The target is a fibronectin type-III domain of mouse receptor-type tyrosine-protein phosphatase F.

Target sequence: FPQNLRVTGLTTSTTELTWDPPVLAERNGHITNYTVVYRDINSQLELQNVTNDTHLTLLGLKPDTTYDIKVRAHTSKGAGPLSPSIQSRTMPV

Starting binder: GSRITVNVYGGSEEIANNPEIFRALIDALEEVPDVILINNERERDDGILYIKAPPRLRRLFRRIRRALRRLGFEAEIEEEDGEVVLKVRRR

A model of the two together, with the target as the first chain:
Amino acid sequence: FPQNLRVTGLTTSTTELTWDPPVLAERNGHITNYTVVYRDINSQLELQNVTNDTHLTLLGLKPDTTYDIKVRAHTSKGAGPLSPSIQSRTMPV
Amino acid sequence: GSRITVNVYGGSEEIANNPEIFRALIDALEEVPDVILINNERERDDGILYIKAPPRLRRLFRRIRRALRRLGFEAEIEEEDGEVVLKVRRR
């Protein structure tokens, strides 16, 4: 799974994320993209963003709200495992 | 249970990175059980953000269109290949 998932910035409505690629033994082919999976911990709505980069800004988040965040890599052979979760809270209004 | 996938594509950098558009979209989708919202990597930049879902979300999409129009965007709904498509652009 992707390594070192971390928050690099946030506002009332956004969260900036960065991570590192999976360790070499886990890549199982050439990495094609990543999926960030996130959810307000009090909501049933699962959100996903797809990117070719190792960084991403999540948009449209609720203020003062805690999100559970994970990331997985995709290779030519399919989706890899999800990273451990991190939690991050947006700024209050 | 069975999950409904809502896919987002495209848009200009300004539209595709607009937190107000995604906030309106997310708020509406939280009312529907078993939905996944997927924001896909931009594959084209014709200035139009595309939001696609199964037709059973048609009424919800009309509400989202209204909310986006109140925010000052052009928003229209079309049906393509058995899906409902909300197209959003800058006015």
């Amino acid at each position: 799974f992707p390594q070192n998932l971390r928050v690099t910035g946030l506002t009332t409505s956004t969260t900036e994320l960065t991570w590192d690629p999976p360790v070499l033994a886990e890549r199982n082919g050439h990495i094609t993209n990543y999926t960030v999976v996130y959810r307000d911990i009090n909501s049933q709505l699962e959100l996903q963003n797809v990117t070719n980069d190792t960084h991403l800004t999540l948009l449209g988040l609720k203020p003062d709200t805690t999100y559970d965040i994970k990331v997985r890599a995709h290779t030519s052979k399919g989706a890899g495992p999800l990273s451990p979760s991190i939690q991050s809270r947006t700024m209050p209004v | 249970g069975s999950r409904i996938t809502v896919n987002v594509y495209g848009g200009s950098e300004e539209i595709a990175n607009n937190p107000e558009i995604f906030r309106a979209l997310i708020d509406a989708l939280e009312e529907v059980p078993d939905v996944i919202l997927i924001n896909n990597e931009r594959e084209r930049d014709d200035g139009i953000l595309y939001i696609k879902a199964p037709p059973r979300l048609r009424r919800l999409f009309r509400r989202i269109r209204r909310a986006l129009r109140r925010l000052g965007f052009e928003a229209e709904i079309e049906e393509e290949d058995g899906e409902v498509v909300l197209k959003v652009r800058r006015r």

The structures and binding effects described here, however plausible, are computed rather than measured.

## Mutant 1

Arg23→His/Leu29→Ile/Glu30→Thr alters the binder's second helix. Arg23 lies against target Gly60 and Lys62, Leu29 and Glu30 rest on target Leu45, and Glu30 forms a salt bridge with Lys62. With these changes, predicted affinity falls steeply. The mutant has no reliable docked position, so we cannot read its contacts or apportion blame.

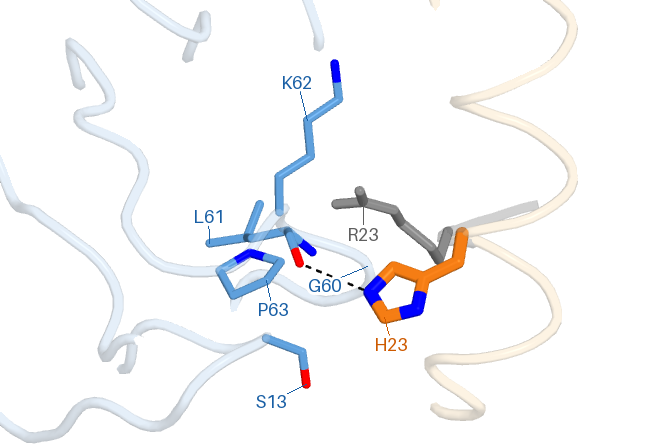
Arg23→His near target Gly60, Leu61 and Lys62, with the old side chain gray, the new one orange and target residues blue. Here and below, any dashes link polar atoms that lie close in one sampled model; the text counts only contacts that most of the models share.

## Mutant 2

Pro19→Phe replaces a proline in the same helix that touches target Thr14. Of the two, the running best and this variant, the better predicted binder is the running best. The ring only grazes target Ser13 and Gly60, while binder Phe22 and Arg23 lose target Leu59 and Gly60 respectively. The bulk probably disturbs how the helix sits.

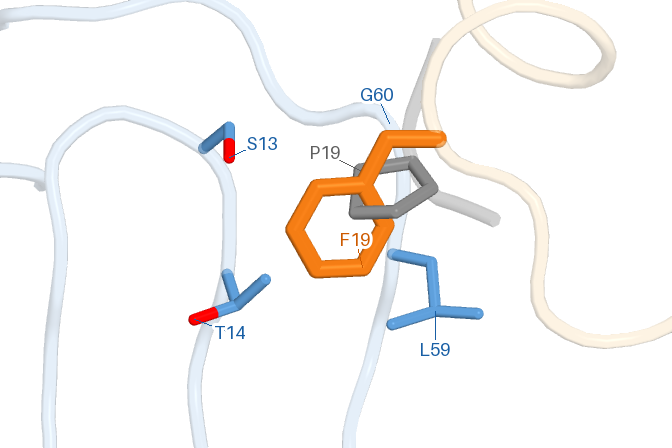
Pro19→Phe with target Ser13, Thr14, Leu59 and Gly60.

## Mutant 3

Next comes Ile26→Gln/Ile36→Met/Glu41→Phe. Helical Ile26 contacts target Leu47 and Gly60, Ile36 on the second strand contacts target Gln48, and loop residue Glu41 hydrogen-bonds to target Thr51 and Asn52. The combination yields a much looser binder in the prediction. Gln26 hydrogen-bonds to the Gly60 backbone and Met36 shifts to target Glu46, but Phe41 loses the glutamate's bonds. Placing a polar amide against target Leu45 and Leu47 may also be costly.

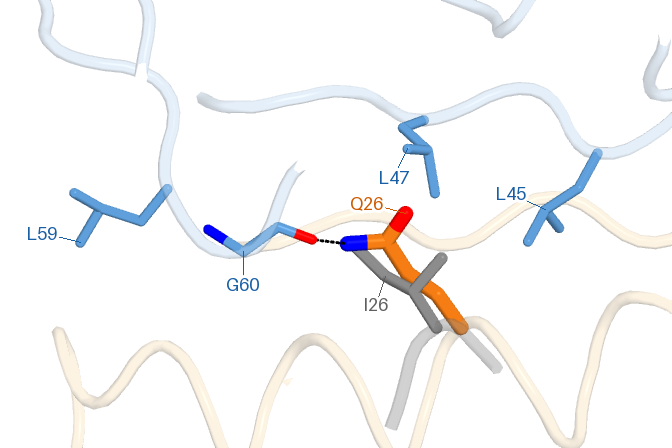
Ile26→Gln with target Leu45, Leu47, Leu59 and Gly60.

## Mutant 4

In Arg3→Gln/Arg23→Thr/Leu37→Phe/Asn40→Ser, the better-connected originals are Arg23 and Leu37, which pairs its backbone with target Glu46 and Gln48 and leans on Leu47. Arg3 and Asn40 just brush target Glu46 and Val50. Against the running best, the variant loses on predicted affinity. Phe37 and Ser40 keep the old contacts, but Gln3 drops away and Thr23 hardly reaches the target, so lost helix contact may contribute.

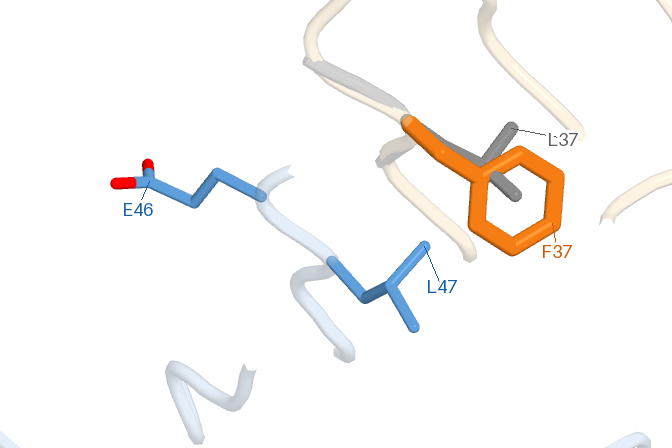
Leu37→Phe beside target Glu46 and Leu47.

## Mutant 5

Ile38→Leu swaps isomers at a strand position touching target Gln48. With it, computed affinity falls. Leucine touches the same residue, so the contacts do not explain the loss.

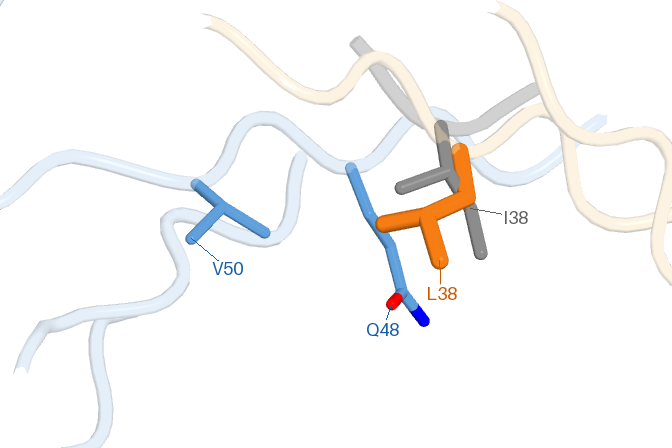
Ile38→Leu with target Gln48 and Val50.

## Mutant 6

Phe22→Lys/Arg23→Phe/Leu37→Trp/Glu41→Ala replaces the residues contacting target Leu59, Gly60, Leu47 and Thr51, respectively. The running best remains the better predicted binder of the two. Lys22 hydrogen-bonds to target Tyr38 and the Leu59 backbone, Phe23 spreads over target residues 60–62, and Trp37 preserves the strand pairing. However, Ala41 loses contact and binder Ile26 leaves Leu47, perhaps because the tryptophan crowds it.

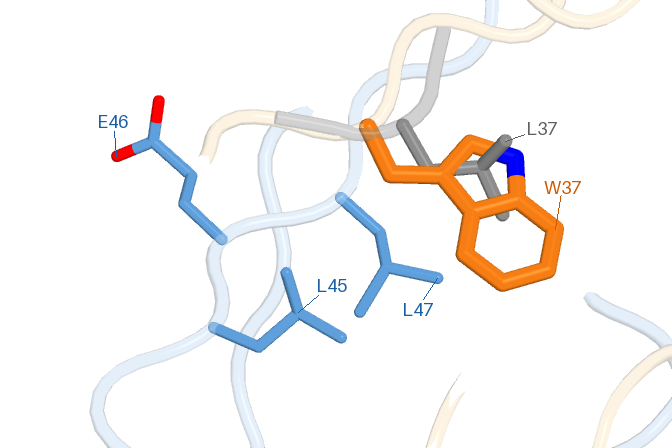
Leu37→Trp with target Leu45, Glu46 and Leu47.

## Mutant 7

Arg23→Tyr/Asn39→Arg/Asn40→Asp changes both helix and strand. Arg23 contacts target Gly60 and Lys62, Asn39 pairs its backbone with target Gln48 and Val50, and Asn40 skims Val50. The result is a tighter predicted binder, and it becomes the running best.

Tyr23 lies on Gly60, where the absence of a side chain plausibly lets a flat ring come close. Arg39 and Asp40 retain their predecessors' contacts. Elsewhere, binder Asn17 takes over target Leu59 from Phe22, and Glu41 gains a hydrogen bond to target Asn49. No single change can be credited.

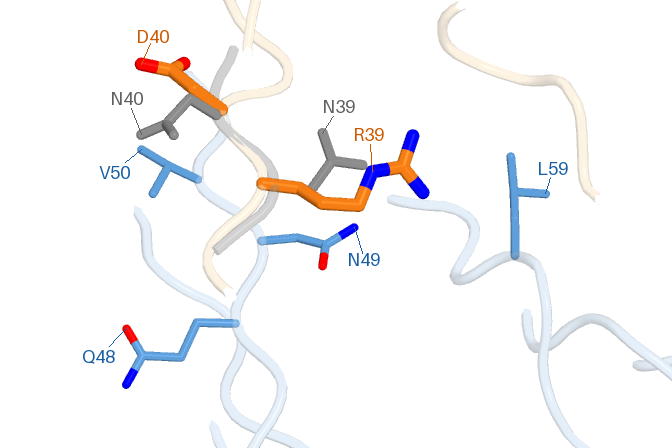
Asn39→Arg/Asn40→Asp with target Gln48, Asn49, Val50 and Leu59.

## Mutant 8

Tyr23→Ser/Pro33→Asn/Asp40→Phe removes the ring from target Gly60 and replaces two residues in faint contact with target Gln44 and Val50. Against the running best, it loses on modelled affinity. The binder's Asn33 hydrogen-bonds to Gln44 and Phe40 settles on Val50, but Ser23 scarcely reaches Gly60, and binder Arg42 loses target Val50 and Thr51. Those losses apparently outweigh the gains.

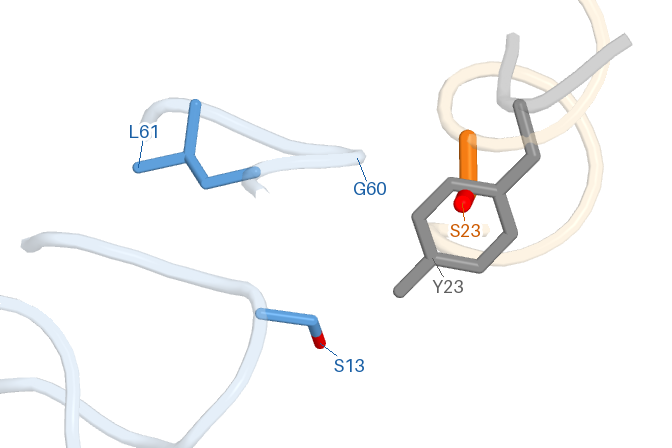
Tyr23→Ser with target Ser13, Gly60 and Leu61.

## Mutant 9

Phe22→Leu trims a helix residue that now has no persistent target contact. With this change, predicted affinity rises, and the mutant becomes the running best. Leu22 nestles against target Leu59 and Gly60, although binder Ile26 loses target Leu45 and Leu47. Here the gain belongs to one change: the smaller, flexible hydrophobe seems to fit where the ring did not.

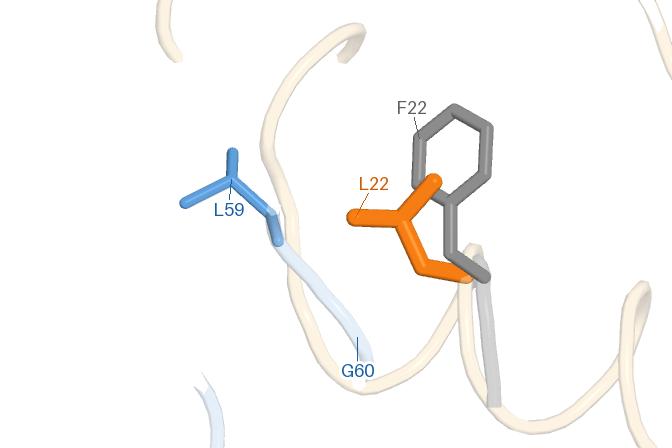
Phe22→Leu with target Leu59 and Gly60.

## Mutant 10

Consider Tyr23→Gln/Leu29→Ile/Leu37→Ile/Glu41→Asp. In the running best, Tyr23 covers target Gly60 and hydrogen-bonds to the Leu61 backbone, while the leucines contact target Leu45 and Leu47. Glu41 bonds to target Asn49 and the Val50 backbone and touches Leu56. The running best is by far the better predicted binder. Both isoleucines keep their contacts, but Gln23 and Asp41 lose their hydrogen bonds, and binder Val35 comes off the target strand. The damage looks distributed.

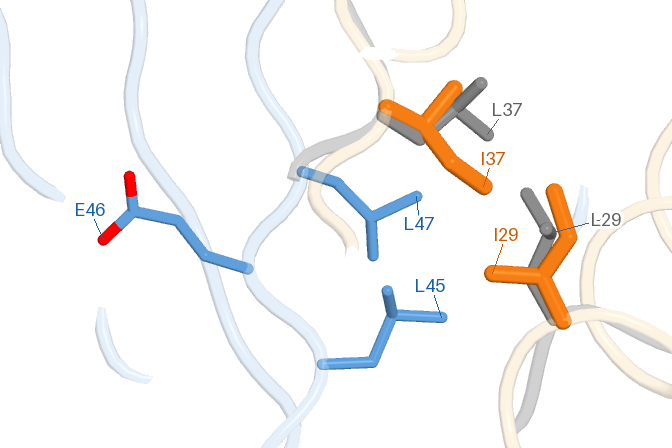
Leu37→Ile/Leu29→Ile with target Leu45, Glu46 and Leu47.

## Mutant 11

Leu29→Ile/Glu30→Asp/Arg39→Tyr/Arg42→Lys alters two helix residues over target Leu45, the strand residue paired with target Gln48 and Val50, and a loop arginine spanning target Asn33, Val50, Thr51 and Asn52. It yields a far looser modelled binder. The first three positions keep their partners, including the salt bridge to target Lys62, but Lys42 makes no lasting contact. Charge alone may not substitute for arginine's broad guanidinium group. Isoleucine's β-branch could also strain the helix.

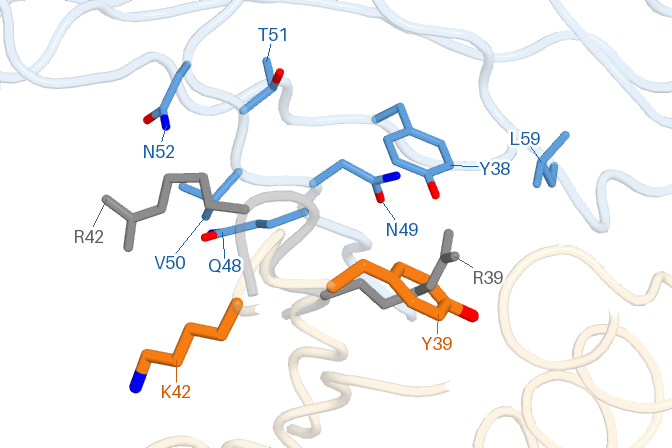
Arg39→Tyr/Arg42→Lys with target Tyr38, Leu59 and the stretch from Gln48 to Asn52.

## Mutant 12

Glu14→Asp shortens a first-helix residue that stays clear of the target. The variant essentially ties on predicted affinity and is not carried forward. Aspartate stays clear too, which probably explains the indifference.

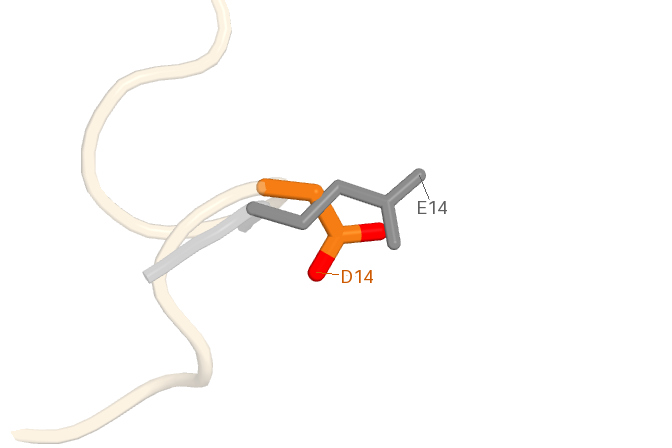
Glu14→Asp, with no target residue close enough to draw.

## Mutant 13

In Pro33→His/Ile36→Thr/Ile38→Val/Arg42→Ala, the proline grazes target Gln44, both isoleucines touch target Gln48, and Arg42 spans target Asn33 and residues 50–52. With these changes, computed affinity falls. His33 and Thr36 gain hydrogen bonds to target Gln44 and Glu46, and Val38 keeps Gln48. Yet Ala42 retains little of the arginine's reach, and binder Arg3 loses a salt bridge with Glu46, either of which could account for the drop.

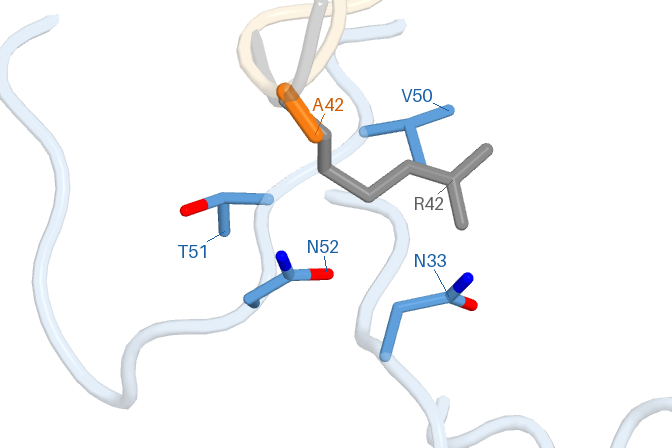
Arg42→Ala with target Asn33, Val50, Thr51 and Asn52.

## Mutant 14

Ile38→Leu returns in the current background, where isoleucine still touches target Gln48. Neither the variant nor the running best is clearly the better predicted binder, so isoleucine stays. Leucine adds contact with target Val50 to no evident benefit. Given its earlier loss, the effect seems to depend on the surrounding sequence.

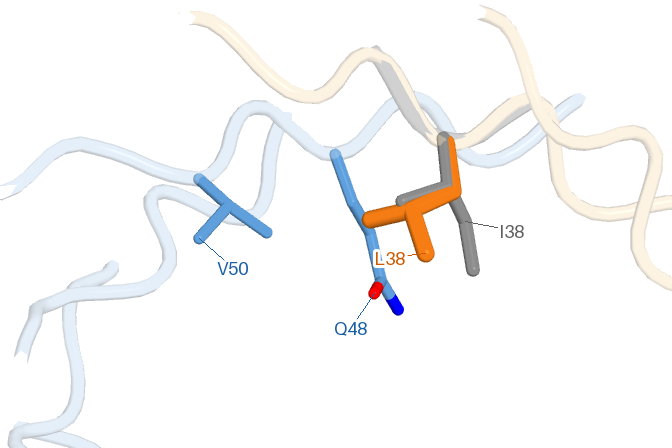
Ile38→Leu in the current background, with target Gln48 and Val50.

## Mutant 15

Tyr23→Phe/Glu41→Asp/Arg42→Asn removes the hydroxyl from a residue bonded to the target's Leu61 backbone and shortens the loop pair lying along target residues 49–52. The prediction is a much looser binder. Phe23 still covers target Gly60 but loses the hydrogen bond, and Asn42 disengages. Asp41 gives up target Asn49 and sits near the like charge of target Asp53. All three could contribute.

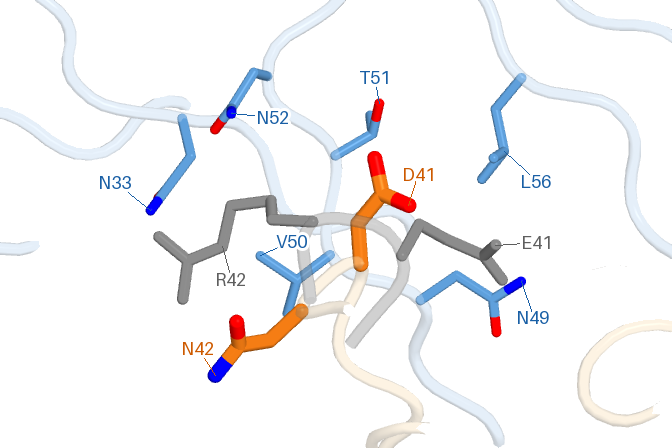
Glu41→Asp/Arg42→Asn with target Asn33, Leu56 and the stretch from Asn49 to Asn52.

## Mutant 16

Ile15→Leu/Glu31→Asp/Ile38→Leu/Glu41→His changes two residues without steady target contacts, along with Ile38 on target Gln48 and Glu41 on target Asn49, Val50 and Leu56. Against the running best, the variant wins on predicted affinity and is kept.

Leu15 stays away, Asp31 brushes target Gln44, Leu38 keeps Gln48, and His41 surrenders the glutamate's contacts. Binder Ile26 regains target Leu47, and Glu30 adds a hydrogen bond involving the backbone with Gln44. Removing an acid near target Asp53 might help, but alanine and phenylalanine also did that in losing mutants. The contacts leave this gain largely unexplained.

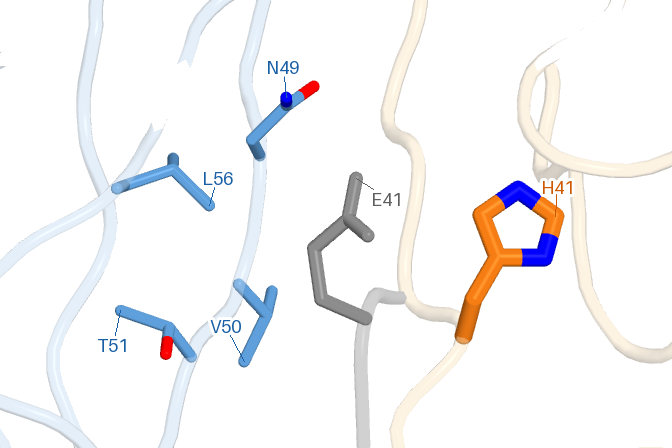
Glu41→His with target Asn49, Val50, Thr51 and Leu56.

## The resulting design

Mutant 16 is the best overall, with a confidently modelled interface and far better predicted binding than the start. It carries Ile15→Leu/Phe22→Leu/Arg23→Tyr/Glu31→Asp/Ile38→Leu/Asn39→Arg/Asn40→Asp/Glu41→His.

Final binder: GSRITVNVYGGSEELANNPEILYALIDALEDVPDVILLRDHRERDDGILYIKAPPRLRRLFRRIRRALRRLGFEAEIEEEDGEVVLKVRRR

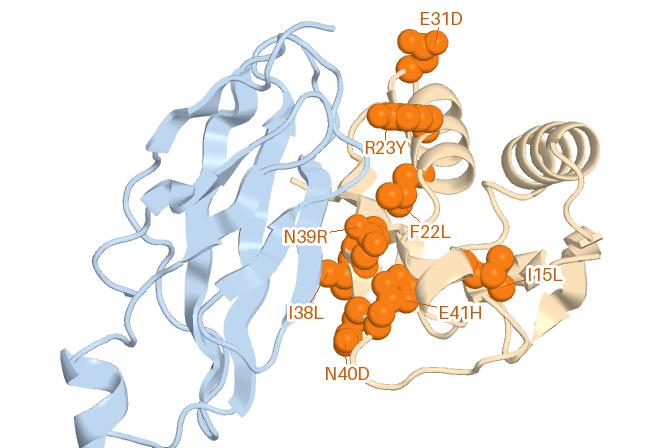
The whole final complex, with the target pale blue, the binder pale orange and side chains that differ from the start as orange spheres.

## What the target wants

The predictions favor a binder that pairs a strand with the target's Glu46–Val50 strand and lays a helix over its leucines. Binder positions 37 and 39 supply the backbone hydrogen bonds. These survive several side-chain swaps, but every mutant replacing Leu37, over target Leu47, fares worse.

On the helix, the clearest preference is leucine over phenylalanine at 22, against target Leu59. The predictions also favor Tyr23, offering a ring to target Gly60 and a hydrogen bond to Leu61, hydrophobic Ile26 and Leu29 over target Leu45 and Leu47, and Glu30 opposite target Lys62. Beyond the strand, they favor Arg42 reaching across target Asn33 and residues 50–52. Position 41 need not touch the target at all.

The changes to avoid are phenylalanine at 19, small residues at 23, isoleucine at 29, aspartate at 41 and shorter replacements for Arg42. Only the first was tested alone, so the others are suspects drawn from combined changes. Extra hydrogen bonds at the margins do not rescue predicted affinity in mutants that give up these main contacts.